# Design review: a minibinder against undecaprenyl-phosphate mannosyltransferase

The target was an undecaprenyl-phosphate mannosyltransferase from Actinomycetes. Its site combined an exposed β-strand, neighbouring loops and charged residues, and a largely hydrophobic helical surface.

Target sequence: MSSVLVVIPTYNEAASIEGVIRRVLALAIPNEEIEVLVVDDGSPDGTGEIVTALAEPRVHLLVRPAKAGLGRAYLAGFAWALAREFDVIVEMDGDGSHLPEQLERLLSAMASGADLVIGSRWIPGGKVDNWSLIRQGLSRAGNGYARMALGFGLHDATAGYRAFTRKALERLDLENVDSNGYCFQIDLAWRAAQRNLKIVEVPITFVERTSGVSKMSKGIVLEAIWQITKWGLNRIRASRRLPA

Starting binder, 66 residues: EERIEEDEFGIYRIERVRDPLADDDDDDYIDIIVYENPEVEFTDKGIRNFFLFFFLLFYFFVFLYD

A model of the two together, with the target as the first chain:
């Protein structure tokens, strides 16, 4: 039996979170005991109250005082998990975009010896539903840029559906992670690559669940591009064989 | 079935494994990608492509993206 914690960061997910949790709890995966941690960033819409009202012994709530970014929420959730006896820690979105039923693909790859498993949209068998071709192209371009800047071969380094072994997560030097947003996922994958951890991508379907109001802030995207660029420039400086 | 592939970003294996989501009557398979040597060194060409890609993305988001 392995103990699995699914970490779900939330901010204003009152409409979706109960359904996502119940789908996770309904999973019957052999030799896996699954629990859920919702890391709620002080949602004003009652998200945390919905989680508490479930009264499920396998569901936990960690409330953060204010929204401080996705990476901060995951770091808090990872610290919570590592203070306890979980063998596998999973990242999953709370808006229904990730299919809980596909978690078994990630856990199966973990059972085969992977240290980090990424649910990938951009490998054969992976896909996105309800995205325009332009959005798909932008996501692929962002991954391509990260690959060029950081020099690692992951097809979907920005994907947010992931499983880590406890040991892998402990080795990532999480206390020194200062990245956020899309860069958080890239940062962790790159840290895993630098530590020669075994990384596996499995195909998943990403489903756009938000109707009508989905606007990626231009500022957020430019900030992510700049962060990746800074990492790439630092790699160039290191490759010029400068003293440490 | 296992294939080893290499591109400009490294060497990886494609493994064909049974899909754990397949029905008992259907033996469907998925391809997973295994990375054991994920990092590559910068080449001069790689550095040039990095800067060109940055410029392209910057131009798109400054001038074309709402």
């Amino acid at each position: 039996m392995s103990s699995v914690l699914v970490v779900i960061p939330t901010y204003n997910e009152a409409a979706s979170i109960e359904g996502v949790i119940r789908r996770v709890l309904a999973l019957a995966i052999p030799n896996e005991e699954i629990e859920v941690l919702v890391v709620d960033d002080g949602s004003p819409d009652g998200t945390g109250e919905i989680v508490t009202a479930l009264a499920e012994p396998r569901v936990h709530l960690l409330v953060r005082p204010a929204k401080a970014g996705l990476g901060r929420a995951y770091l808090a959730g990872f610290a919570w998990a590592l203070a306890r006896e979980f063998d596998v820690i999973v990242e999953m979105d709370g808006d229904g975009s990730h299919l809980p039923e596909q978690l078994e693909r990630l856990l199966s790859a973990m059972a085969s010896g992977a240290d980090l498993v990424i649910g990938s949209r951009w490998i054969p068998g992976g896909k996105v539903d309800n995205w325009s071709l332009i959005r798909q192209g932008l996501s692929r371009a962002g991954n391509g840029y990260a690959r060029m800047a950081l020099g690692f071969g992951l097809h979907d380094a920005t994907a947010g559906y992931r499983a880590f072994t406890r040991k892998a997560l402990e080795r990532l030097d999480l206390e020194n992670v200062d990245s956020n947003g899309y860069c958080f996922q890239i940062d962790l994958a790159w840290r895993a690559a630098q530590r020669n951890l075994k990384i596996v991508e499995v195909p998943i379907t990403f489903v756009e669940r938000t109707s009508g109001v989905s606007k990626m802030s231009k500022g957020i995207v430019l900030e992510a591009i700049w962060q990746i660029t800074k990492w790439g420039l630092n790699r160039i400086r290191a490759s010029r064989r400068l003293p440490a | 079935e296992e294939r080893i592939e290499e591109d400009e970003f490294g060497i990886y294996r494609i493994e064909r494994v049974r899909d754990p989501l397949a029905d008992d009557d259907d033996d469907d398979y998925i391809d997973i990608i295994v990375y054991e040597n994920p990092e590559v060194e910068f080449t001069d060409k790689g550095i040039r492509n990095f800067f060109l890609f940055f410029f392209l993305l910057f131009y798109f988001f400054v001038f074309l993206y709402d």

All structures and effects reported here were predicted by computation, not measured.

In the starting model, the binder's third strand paired with the backbone of target Ile199 and Glu201, while its phenylalanine-rich helix lay across the target helices bearing Tyr145 and Ile225. Each variant was built on the best design so far, called the template, and compared with it.

## 1. V34K

The takeaway for V34K was that predicted binding improved. In the binder's third strand, valine had touched target Lys198 and Val200, whereas lysine touched only Val200. Elsewhere, binder Arg13 no longer sat near the like-charged target Lys198, Tyr12 and Ile33 gained contacts with target Gly153 and His155 respectively, and binder Tyr35 lost its hydrogen bonds to His155. The benefit may therefore have been indirect. This variant became the template.

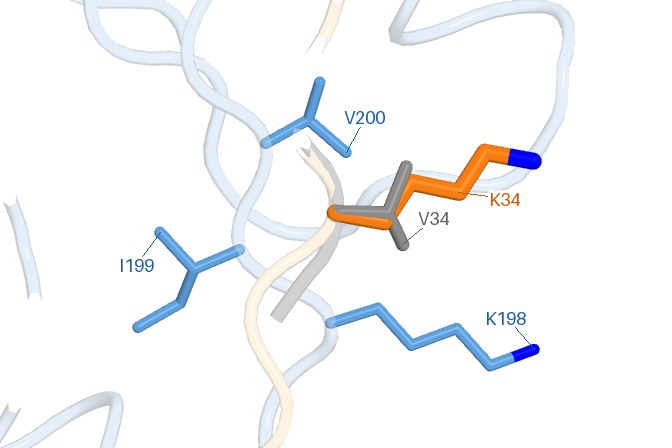
V34K beside target Lys198 and Val200, with the old side chain gray, the new one orange and target residues blue. Only one of the repeated predictions is pictured each time, with dashes for its possible hydrogen bonds; the discussion ignores those that don't recur across predictions.

## 2. F42Y

The binder carrying F42Y roughly matched the template in predicted binding. This loop residue still rested against target Arg235 and Ile236, but exchanged packing on Met148 and Ala149 for hydrogen bonds to their backbone. Burying a hydroxyl strips away its water, and the new bonds may only have repaid that cost. The template kept Phe42.

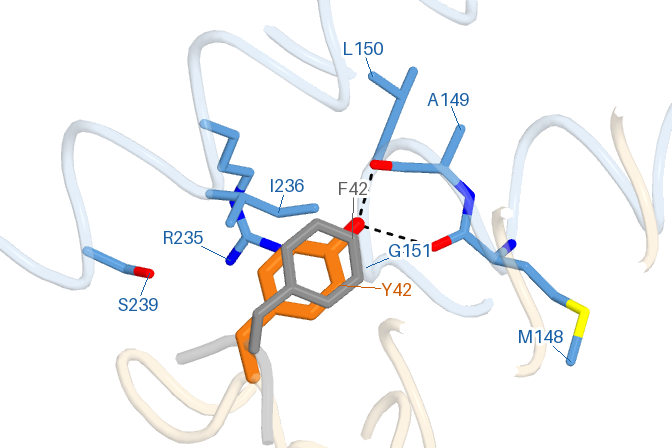
F42Y among target Met148, Ala149, Arg235 and Ile236.

## 3. Y35H/E39P/F53M

In mutant Y35H/E39P/F53M, modelled binding was enhanced. Binder His35 preserved the strand pairing with target Ile199, gave up tyrosine's contacts with Phe152 and Gly153, and formed a hydrogen bond to Glu201. In the following binder loop, Glu39 had only grazed target Asn196, whereas Pro39 settled against Ala193 and Gln194. Binder Val40 also gained a backbone hydrogen bond to target Gly151, perhaps because proline steadied the loop. On the binder's helix, Met53 retained target Tyr145 and Met148 but lost Ala141 and Gly144.

No mutation could be credited individually, and all three joined V34K in the template.

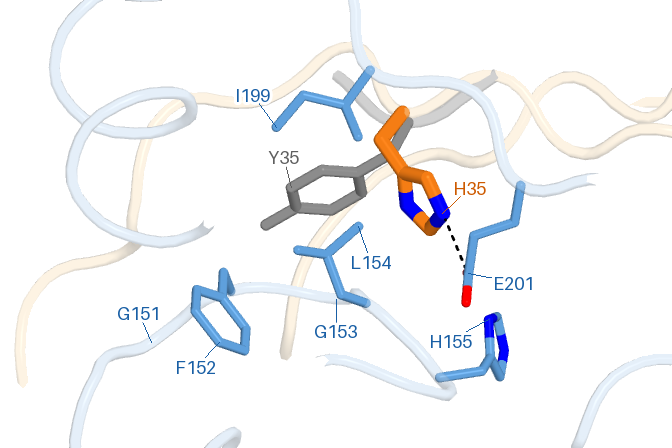
Y35H beside target Leu154, Ile199 and Glu201.

## 4. F9Y

For F9Y, the finding was that predicted binding held steady. Tyrosine kept this binder loop's contacts with target Arg147, Met148, Gly151 and Phe152 and added Gly153. The ring common to both residues probably did the useful work, with little help from the hydroxyl. The mutation was not retained.

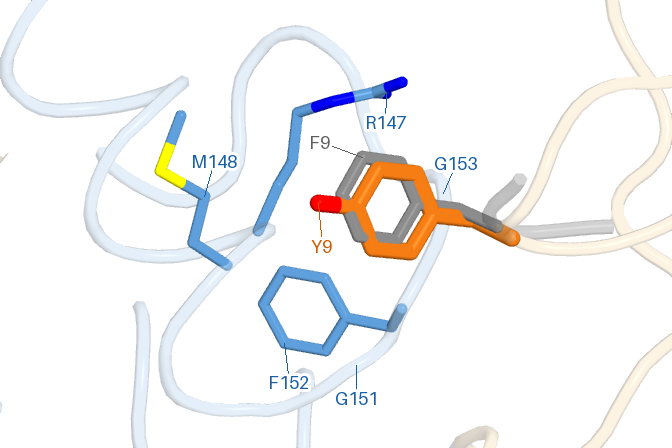
F9Y near target Arg147, Met148, Phe152 and Gly153.

## 5. F50L

With F50L, the binder was predicted to bind less well than the template. From the binder's helix, Phe50 had bridged two target helices, touching Tyr145 and Ala149 on one and Thr229, Gly232 and Ile236 on the other. Leucine reached only the first, where it added Met148. Hydrophobicity without the ring's reach appeared insufficient, and Phe50 stayed.

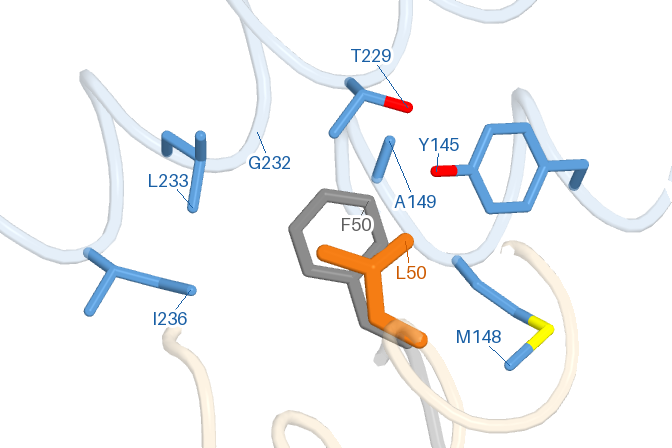
F50L with target Tyr145, Ala149, Thr229 and Ile236.

## 6. F51R

Mutation F51R left computed binding essentially preserved. The binder's helix lost this residue's packing against target Leu233 and Ile236, and arginine brought a positive charge close to target Arg240. Both changes looked unfavourable, so the contacts did not explain the result, although position 51 may simply be peripheral. The template was unchanged.

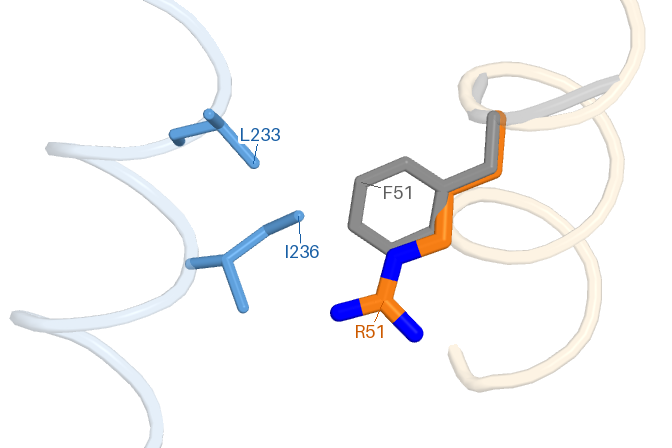
F51R next to target Leu233 and Ile236.

## 7. F50A/Y65M/D66E

The result for F50A/Y65M/D66E was that predicted binding deteriorated sharply. Binder Ala50 touched only target Met148, abandoning the bridge between helices, while binder Phe51 and Phe54 lost target Leu233 and Thr229 respectively. At the binder's tail, Met65 exchanged target Leu138 for Met216 and stayed against Lys218. Position 66 had no lasting contact before or after. Given F50L, the missing ring was the likeliest cause, though it was not isolated here. The variant was dropped.

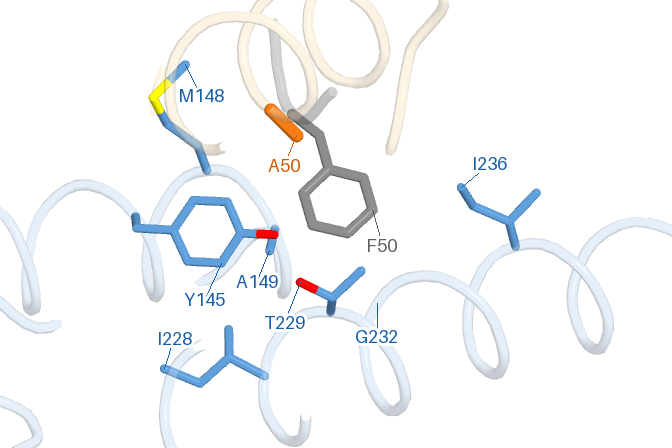
F50A with target Tyr145, Met148, Thr229 and Ile236.

## 8. D7N/L57V/F61W

The binder bearing D7N/L57V/F61W underperformed the template in modelled binding. Neutral Asn7, in the binder's first strand, lost the salt bridge to target Arg147. On the helix, Val57 touched target Ile225 instead of Tyr145. The bulkier Trp61 lay against target Lys218, Val221 and Leu222 but lost Leu138, Ile225 and the backbone hydrogen bond to Lys218. Any of these changes could have contributed, and none was kept.

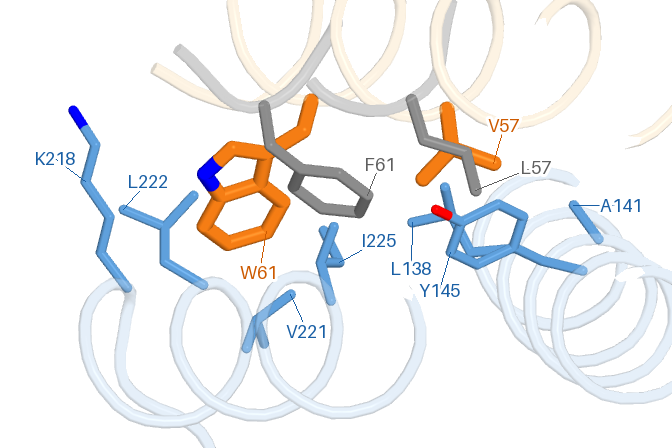
F61W and L57V among target Leu138, Tyr145, Leu222 and Ile225.

## 9. Y12N

In mutant Y12N, predicted binding was diminished. Tyr12, on the binder's second strand, had lain against target Gly153 and His155, while asparagine only brushed His155. A broad ring can cover the backbone exposed at a glycine, which a short polar amide apparently could not do. Tyr12 remained in the template.

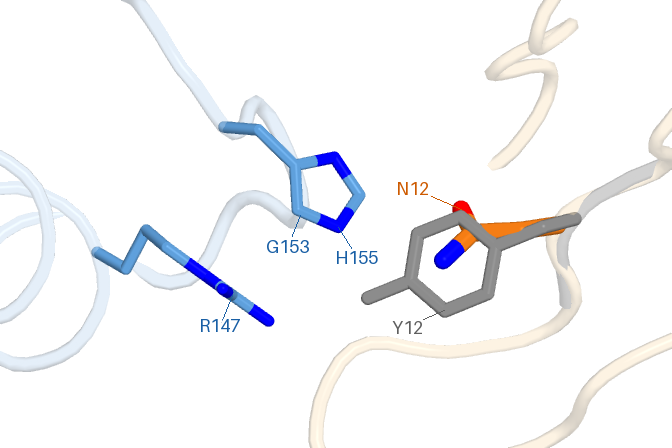
Y12N near target Arg147, Gly153 and His155.

## 10. H35D/V40T/F58M

For H35D/V40T/F58M, the takeaway was a large fall in expected binding. Binder Asp35 kept the strand pairing but lost its contacts with target Glu201, hydrogen bonding instead to the backbone of Gly153 and Leu154. Binder Thr40 replaced packing on target Gly151 with an extra hydrogen bond, and Met58 on the helix engaged target Leu222 more fully than phenylalanine had. Repulsion between the new carboxylate and Glu201 was a plausible cause, but was not tested alone. The template stood.

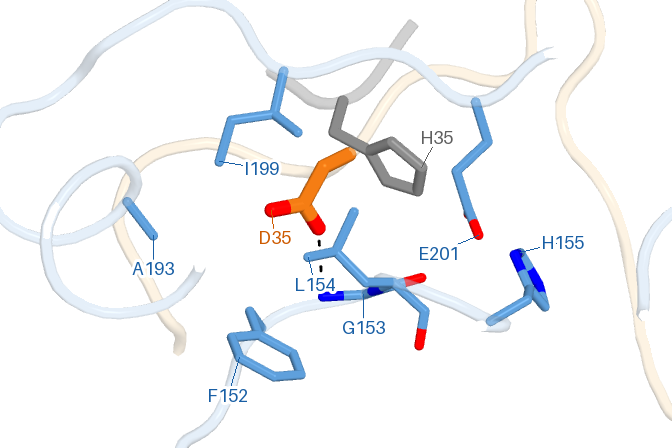
H35D beside target Gly153, Leu154, Ile199 and Glu201.

## 11. V40T/F61W/Y65D

Carrying V40T/F61W/Y65D, the binder fell short of the template in predicted binding. Its Thr40 again traded packing for a hydrogen bond at target Gly151. Binder Trp61 retained only target Leu222, and binder Asp65 replaced packing on target Leu138 and Lys218 with a salt bridge to that lysine. The new polar contacts seemingly failed to compensate for the lost hydrophobic ones, and the variant was set aside.

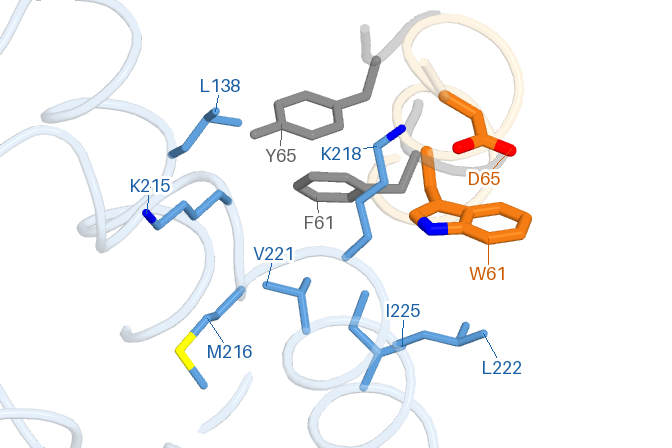
F61W and Y65D with target Leu138, Lys218 and Leu222.

## 12. I30W/P39V/F51M

Mutant I30W/P39V/F51M showed reduced binding in the prediction. Trp30, on the binder's third strand, touched target Arg105 and Pro203 just as isoleucine had. Binder Val39 kept target Ala193 and Gln194 and added Gly151, while binder Met51 made no stable contact. Because F51R had shed the same packing harmlessly, the contacts offered no clear explanation. A looser loop or an awkward tryptophan was possible. None of the mutations was adopted.

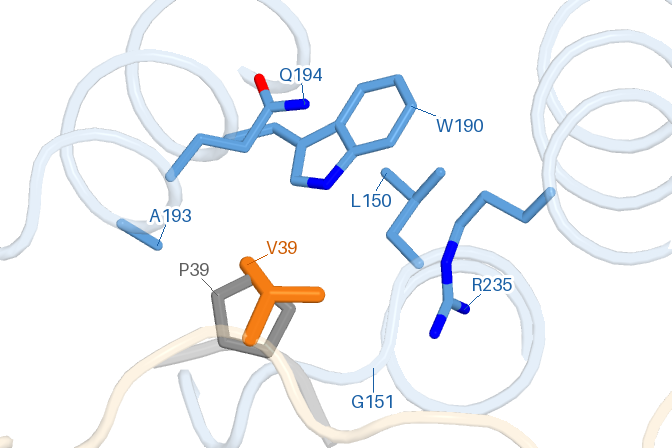
P39V near target Gly151, Ala193 and Gln194.

## 13. D7W/P38V/Y65M

The finding for D7W/P38V/Y65M was that computed binding deteriorated. Binder Trp7 lay against target Arg147 and Gly153 at the expense of the salt bridge, and binder Tyr12 lost its contact with Gly153. In the binder's loops, Val38 leaned on target Asn196, which proline had only skimmed, while Met65 lost target Leu138 and scarcely reached Lys218. The separate costs could not be resolved, and the template was kept.

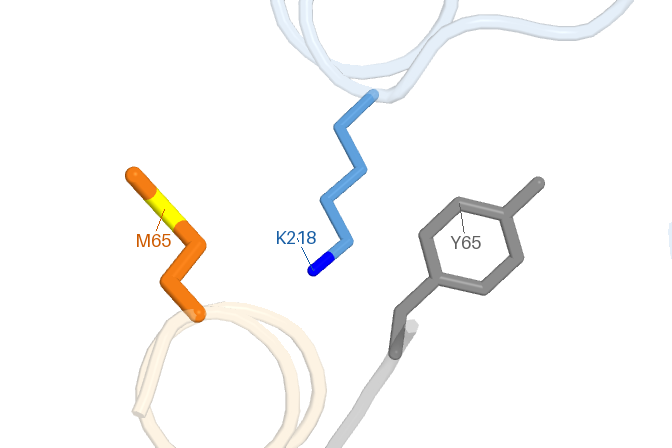
Y65M beside target Lys218, with the old binder laid onto the new pose.

## 14. F9W/D19S/V62L

The binder with F9W/D19S/V62L was predicted to bind far less well than the template. Its Trp9 exchanged target Phe152 for Gly153, and its Leu62, late in the helix, lost target Leu222. Binder Ser19 gave up the salt bridge to target Arg105, while its loop neighbours Pro20 and Leu21 lost contacts with target Arg105, Glu101 and Gln102. The salt bridge may have anchored that loop, though the two enlarged side chains could also have mattered. The variant was not carried forward.

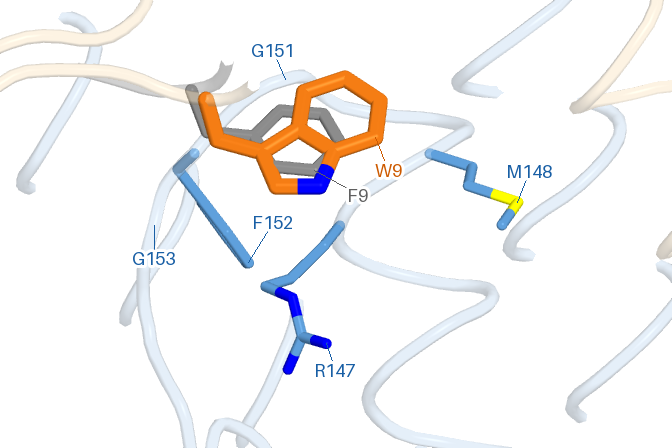
F9W among target Arg147, Met148, Phe152 and Gly153.

## 15. F9D

With mutation F9D, modelled binding was weakened. Binder Asp9 formed a salt bridge with target Arg147 but lost the ring's packing on Arg147, Met148, Gly151 and Phe152. Binder Tyr12 also slipped off target Gly153. Together with the tolerated F9Y, this suggested that covering the patch was worth more than pairing with its charge. Phe9 was retained.

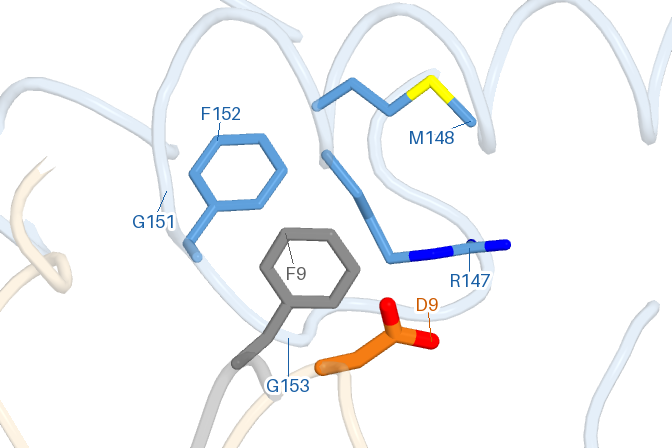
F9D beside target Arg147, Met148, Gly151 and Phe152.

## The resulting design

The best design overall was variant 3, carrying V34K/Y35H/E39P/F53M. It was predicted to bind far better than the starting binder, and its interface was modelled with confidence.

Final sequence: EERIEEDEFGIYRIERVRDPLADDDDDDYIDIIKHENPPVEFTDKGIRNFFLMFFLLFYFFVFLYD

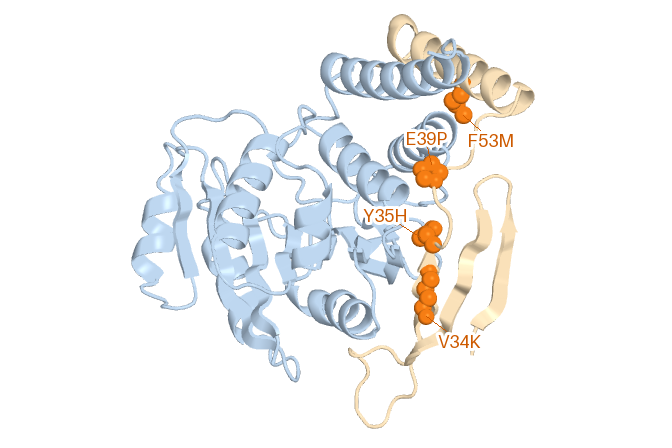
The final complex, with the target pale blue, the binder pale orange and side chains that differ from the start as orange spheres.

## What this target wants from a binder

The predictions favoured aromatic rings at three binder positions: phenylalanine at 50 to span the target's helices, phenylalanine or tyrosine at 9 over target Arg147 and Met148, and tyrosine at 12 against target Gly153 and His155. Single mutations supported each, and also favoured lysine over valine at 34, within the strand that paired with the target.

Evidence from combined mutations was less certain. It favoured binder His35 as a partner for target Glu201, Pro39 and Val40 in the next loop, binder Asp7 and Asp19 opposite target Arg147 and Arg105, and binder Phe61 and Tyr65 around target Leu138. Binder positions 42 and 51 tolerated tyrosine and arginine respectively, without gain.

The predictions argued against shrinking binder positions 12 or 50 and, more tentatively, against an acid at 35 or tryptophan at 61. They also gave no reward for trading a well-seated ring's packing for a new hydrogen bond or salt bridge on its own.